# Tuning a minibinder against a peptidyl-prolyl cis-trans isomerase

The surface this binder covers on its target, a peptidyl-prolyl cis-trans isomerase, spans strands, a short helical stretch and the loops around them. The binder is a 67-residue miniprotein. All structures and binding changes described here are computational predictions, not experimental observations.

Target sequence: MATPSDQPNCFFEVNIGKEKAGKIVIKLYDEVVPKTAANFRALCTGKKVDGETLPKDFGYQGTSFHRVIPGFMIQGGDFERGDGTGGQSIYGSKFDDENFKRKHDKPGLLSSANAGPNTNGSQFFITTAEKCEWLDGKHVVFGEVMEGMDVVQAIEKVGSKDGKVPSDKKPVVTKCGTVE

Starting binder: MIKIKQFEEKLYSFEFKTKSGQIVTAYVFLIDGEPSVDYSDVEKKEDDKIVEELREELIELYKKLIN

The predicted pose of the binder on its target:
Amino acid sequence: MATPSDQPNCFFEVNIGKEKAGKIVIKLYDEVVPKTAANFRALCTGKKVDGETLPKDFGYQGTSFHRVIPGFMIQGGDFERGDGTGGQSIYGSKFDDENFKRKHDKPGLLSSANAGPNTNGSQFFITTAEKCEWLDGKHVVFGEVMEGMDVVQAIEKVGSKDGKVPSDKKPVVTKCGTVE
Amino acid sequence: MIKIKQFEEKLYSFEFKTKSGQIVTAYVFLIDGEPSVDYSDVEKKEDDKIVEELREELIELYKKLIN
Repeated sequence: MATPSDQPNCFFEVNIGKEKAGKIVIKLYDEVVPKTAANFRALCTGKKVDGETLPKDFGYQGTSFHRVIPGFMIQGGDFERGDGTGGQSIYGSKFDDENFKRKHDKPGLLSSANAGPNTNGSQFFITTAEKCEWLDGKHVVFGEVMEGMDVVQAIEKVGSKDGKVPSDKKPVVTKCGTVE
Repeated sequence: MIKIKQFEEKLYSFEFKTKSGQIVTAYVFLIDGEPSVDYSDVEKKEDDKIVEELREELIELYKKLIN
């Protein structure tokens, strides 16, 4: 995939329970991890780069942040099962770790969730810790929050040490896509 | 069998194999002085329950390792 300077940022509009929490704007590191970034962007828009439309319910709209650990991260993107056991990529059910060039060295980083080496699907997490260096070399960092860290922190606050979120406060992506 | 690795003074990982054969890594660390457990995603829901049942055992092992 080319690394054009004008590839758009992604966004999530999020409700926490019944309340609108706001919008998160995400920059993807297309020049560093173009394959990983393209997967995430397609799951935001419902369309691949070549214009192919993804199947209904194949993407982030309507998904939740199902695992939230205050002081650490918020995790979502399981459009298949909603509980951390599912999700797929646009390349097949899983794809390889593209590289580990970016580190978990600040809050607000997007990183790919996985079930071990080379098992990237659709699930991702956004860090809220100052650094998570034990994840370096194990999770592919592919983007960062540009706007809406207050929304990320609002989501963070509804979680727990075991990662569970009360059903009446479940954070849900009500709309997603690209900015512009 | 649980494989244990120390990354920093108060940061450990615990690697184990579930009954379904998946290798899971659990990281245990402190948030505000309290142990917190993060583990890799599981592919099968029954494995998630097993990892959660091990959570207290992992915390107890962690407490012994850091004390």

Each candidate makes one or two substitutions in the parent sequence, meaning the best binder so far, and is judged against it.

## The binder's sheet and target Trp134

The first candidate combines Y27L and D38K, and the predicted effect on binding is detrimental. It removes an aromatic ring from the binder's third strand and reverses a charge on the fourth. Neither it nor the starting binder can be placed reliably on the target, so contacts cannot explain the result. Both substitutions are dropped.

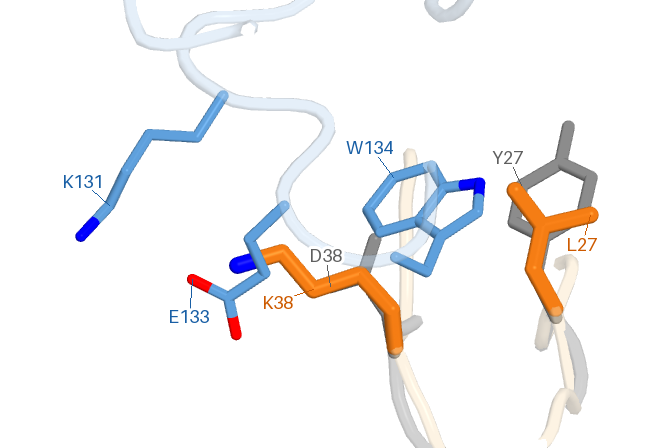
Y27L and D38K near target Lys131, Glu133 and Trp134, with the old binder laid onto the new pose, old side chains in gray, new ones in orange and target residues in blue. Throughout, dashed lines are the polar contacts of just the one model drawn; the text counts only contacts that most of the models share.

Introduced into the starting binder, L11V is a predicted improvement. The complex now has a well-defined arrangement, with Val11 on the binder's second strand resting against target Trp134. Valine is shorter than leucine and favors strands, so it may fit better or steady the sheet. This candidate becomes the parent sequence.

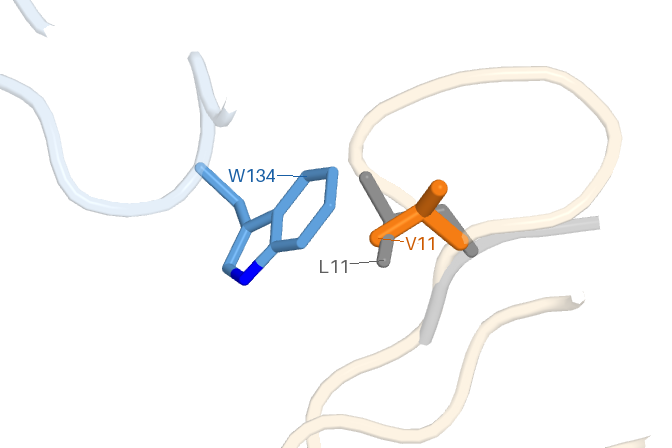
L11V beside target Trp134.

Carrying Y27L alone, the modelled complex appears far less stable than with the parent sequence. Binder Tyr27 lies against target Trp134, Leu135 and Lys138, whereas the leucine variant has no dependable placement. Leucine is hydrophobic but probably cannot replace the ring's broad, flat surface. Tyrosine stays.

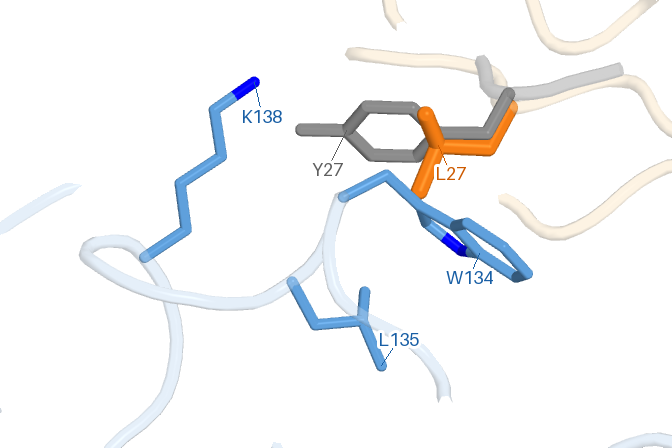
Y27L with target Trp134, Leu135 and Lys138.

## Target Asn114, Phe72 and Arg67

With D41Q, predicted affinity improves over the parent sequence. Asp41, in a binder loop, forms a salt bridge with target Arg67, hydrogen-bonds to Gln75 and touches Asn114 and Ala115. Glutamine retains only the Ala115 contact and an existing backbone-to-backbone hydrogen bond with Asn114, while binder Phe7 gains contact with target Lys138. These changes do not readily explain the gain, though a neutral amide may cost less to withdraw from water. D41Q is carried forward.

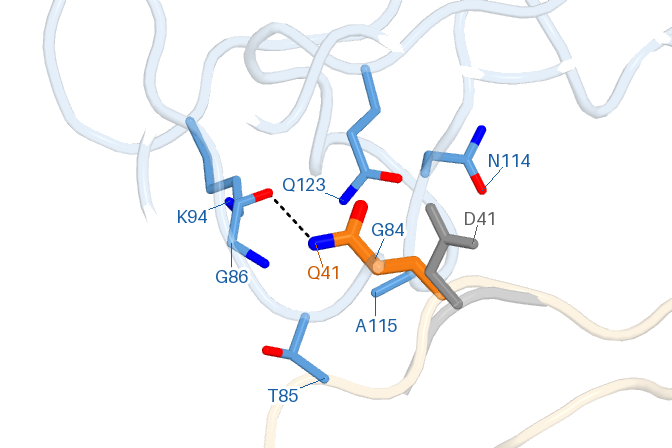
D41Q among target residues including Lys94, Asn114, Ala115 and Gln123.

For F29V, the computed outcome is strongly negative. Phe29, on the binder's third strand, contacts both Phe72 and Trp134 of the target, and with valine the binder's position becomes uncertain. The smaller side chain probably cannot span those aromatic residues, and the substitution is discarded.

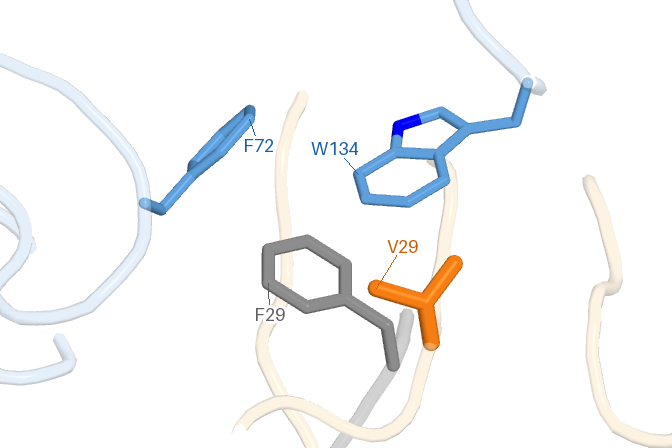
F29V with target Phe72 and Trp134.

The predicted effect of D38V is about neutral. Binder Asp38 forms a salt bridge with target Arg67 and touches Phe72. Valine gives up the bridge, keeps Phe72 and adds target Ile69, while binder Tyr27 picks up contact with target Lys138. Added packing may offset the lost charge pair. The parent sequence keeps aspartate.

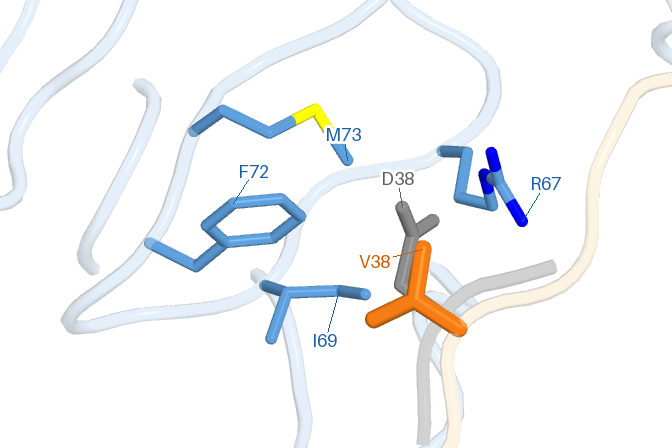
D38V with target Arg67, Ile69, Phe72 and Met73.

Introduced into this binder, F29A is a large predicted setback. Alanine removes the ring that meets target Phe72 and Trp134, and no convincing complex emerges. As with valine, too little side chain seems to remain to fill the space, so phenylalanine is retained.

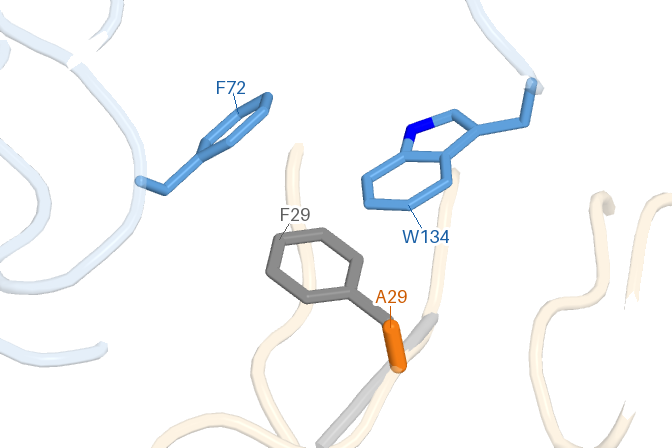
F29A laid onto the earlier design's pose, with target Phe72 and Trp134.

## Along the binder's strands and adjoining loop

Carrying V37I, the modelled complex appears about as stable as before. Either side chain on the binder's fourth strand only grazes target Ile69 and Lys161, which may be why an extra carbon matters little. Elsewhere, binder Glu52 gains a salt bridge with target Lys164, and binder Tyr27 loses contact with target Leu135. The substitution is not kept.

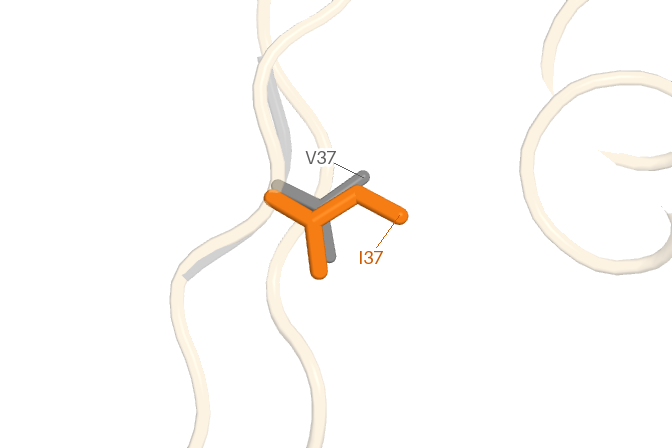
V37I, with no target residue close enough to be drawn.

With Y27R, predicted affinity declines steeply. Binder Tyr27 sits against target Trp134 and Leu135, but the arginine variant cannot be positioned with confidence. Since both a nonpolar and a charged replacement fare badly, the aromatic ring is probably what suits this site. The parent sequence stands.

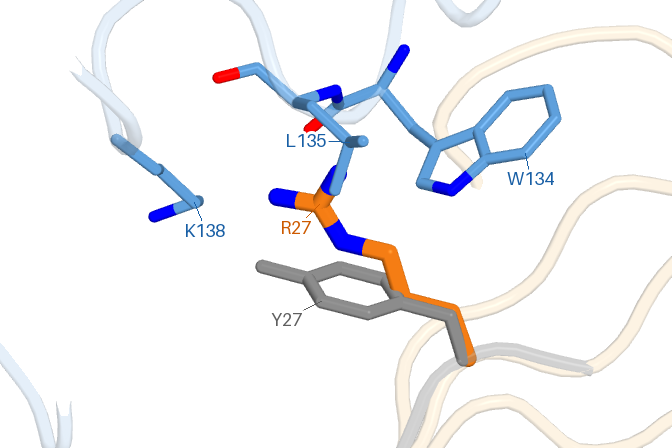
Y27R laid onto the earlier design's pose, with target Trp134, Leu135 and Lys138.

Computed against the parent sequence, V42K is strongly negative for binding. Binder Val42 merely brushes target Gly84 and Thr85, yet lysine leaves the complex poorly defined. Such light contact does not explain the loss; perhaps valine helps shape the binder loop that carries Gln41. Valine stays.

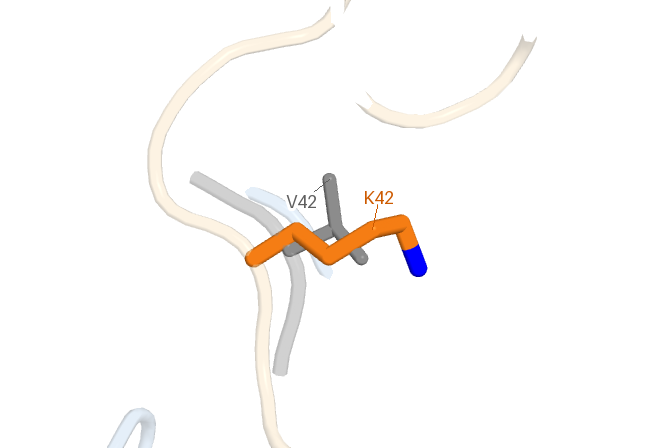
V42K, with no target residue near enough to appear.

## Around target Lys138 and Lys164

The predicted effect of F7E is strongly favorable. Phe7, on the binder's first strand, lies against target Trp134 and Lys138. Glutamate preserves the tryptophan contact and forms a salt bridge with the lysine. Its methylene groups likely supply enough packing while its carboxylate answers the positive charge. F7E joins the parent sequence.

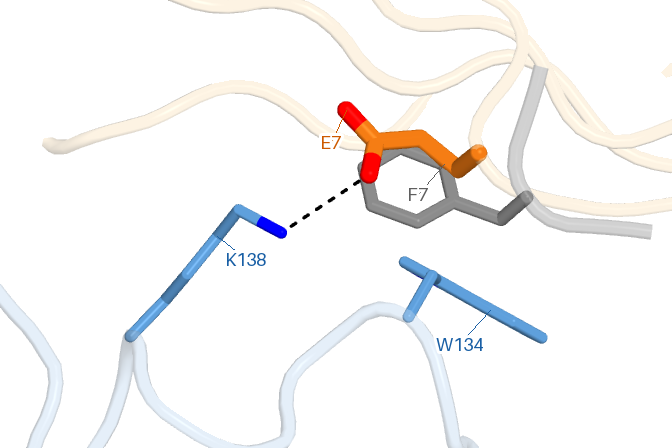
F7E with target Trp134 and Lys138.

Introduced into the binder's helix, E52Q is predicted to be a roughly neutral change. Glutamate skims target Asp162 and Lys164, and glutamine skims only the lysine. Binder Arg55 gains a hydrogen bond to the backbone of target Lys161, while binder Glu43 loses contact with target Ala115. The position appears peripheral, and glutamate remains.

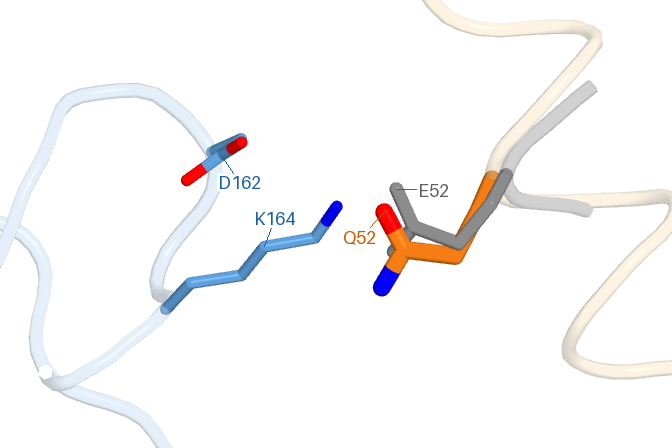
E52Q with target Asp162 and Lys164.

## From target Gly71 to Trp134

Carrying F29Y and I31L, the modelled complex appears far less stable. In the parent sequence, Phe29 meets target Phe72 and Trp134, and Ile31 rests on target Gly71; the candidate has no reliable docking arrangement. The added hydroxyl may be hard to bury, or leucine's branching may fit poorly, but their effects cannot be separated. Neither is kept.

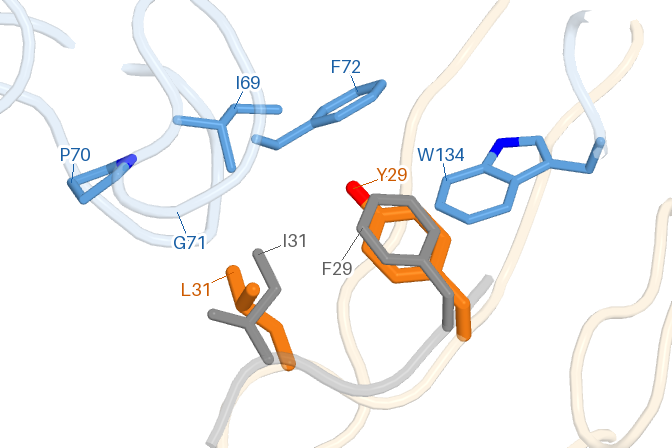
F29Y and I31L with target Ile69, Pro70, Gly71, Phe72 and Trp134.

With E8S and I31K, predicted affinity falls far below that of the parent sequence. Serine replaces binder Glu8's like-charge approach to target Glu133 with a hydrogen bond, and binder Lys31 touches target Gly71 as isoleucine does. The contacts therefore do not explain the decline. A charge at position 31 may be costly, but either substitution could be responsible, and both are dropped.

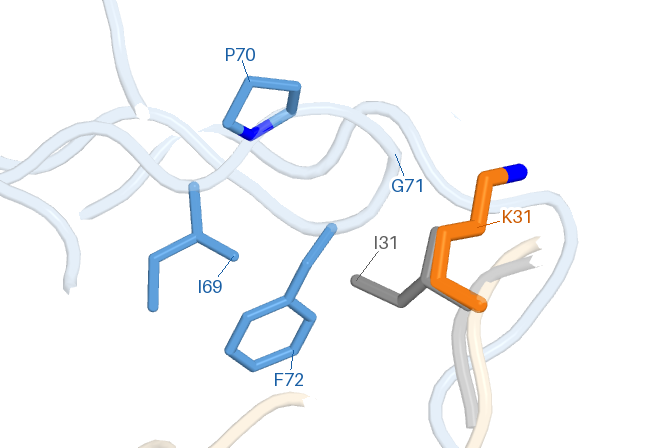
I31K with target Ile69, Pro70, Gly71 and Phe72.

For V11R, the computed outcome is strongly negative. Binder Val11 rests on target Trp134, whereas arginine leaves the binder without a clear placement. Leucine also does worse than valine here, suggesting a preference for a compact, beta-branched side chain. Valine is retained.

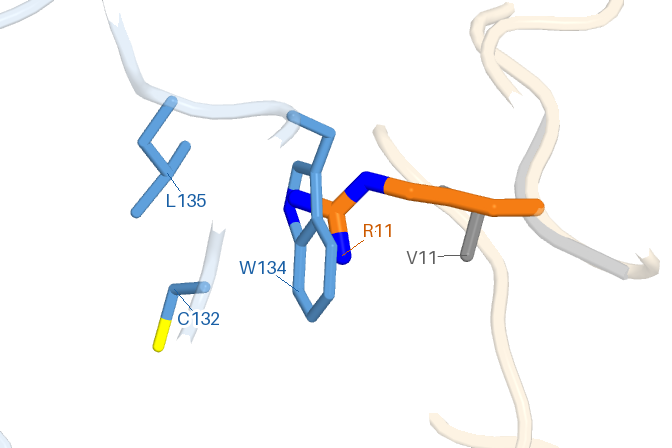
V11R laid onto the earlier design's pose, with target Cys132, Trp134 and Leu135.

## Target Ile69 and Lys161

The predicted effect of S36V together with D48L is favorable. On the binder's fourth strand, Ser36 hardly reaches target Lys161, while valine packs against both that lysine and target Ile69. In the binder's helix, Asp48 has no consistent target contact, and leucine lightly touches target Asp83 and Thr85. Added nonpolar contact plausibly helps, although neither substitution is tested alone. Both are kept.

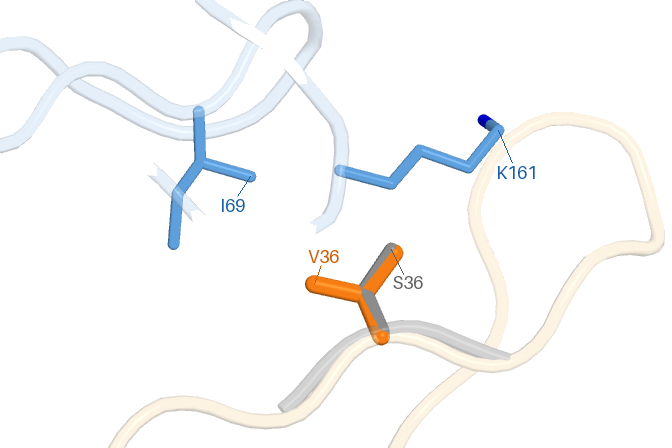
S36V with target Ile69 and Lys161.

## The whole interface

The best design overall carries F7E, L11V, S36V, D41Q and D48L. It has a confidently modelled interface and is predicted to bind far better than the starting binder.

Final binder: MIKIKQEEEKVYSFEFKTKSGQIVTAYVFLIDGEPVVDYSQVEKKEDLKIVEELREELIELYKKLIN

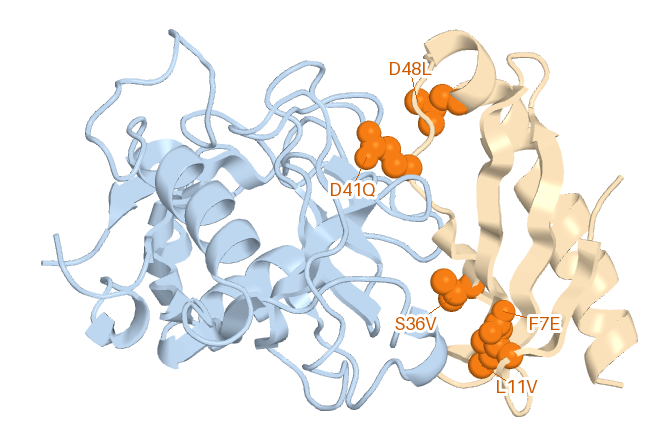
The final complex, with the target in pale blue, the binder in pale orange and side chains that differ from the start as orange spheres.

The predictions favor a binder that covers target Trp134 and Phe72 with closely fitting side chains: compact valine at position 11, tyrosine at 27 and phenylalanine at 29. Beside this patch, they favor glutamate at binder position 7 to pair with target Lys138. In the binder's loop, neutral glutamine is preferred to aspartate at 41, where the backbone hydrogen-bonds to target Asn114. Nonpolar residues at binder positions 36 and 48 are favored as a pair, while 37, 38 and 52 tolerate the substitutions tried.

The changes to avoid, according to the predictions, are removing the ring at binder position 27 or 29, placing a long, positively charged side chain at 11 or 42, and making either paired change that replaces binder Ile31.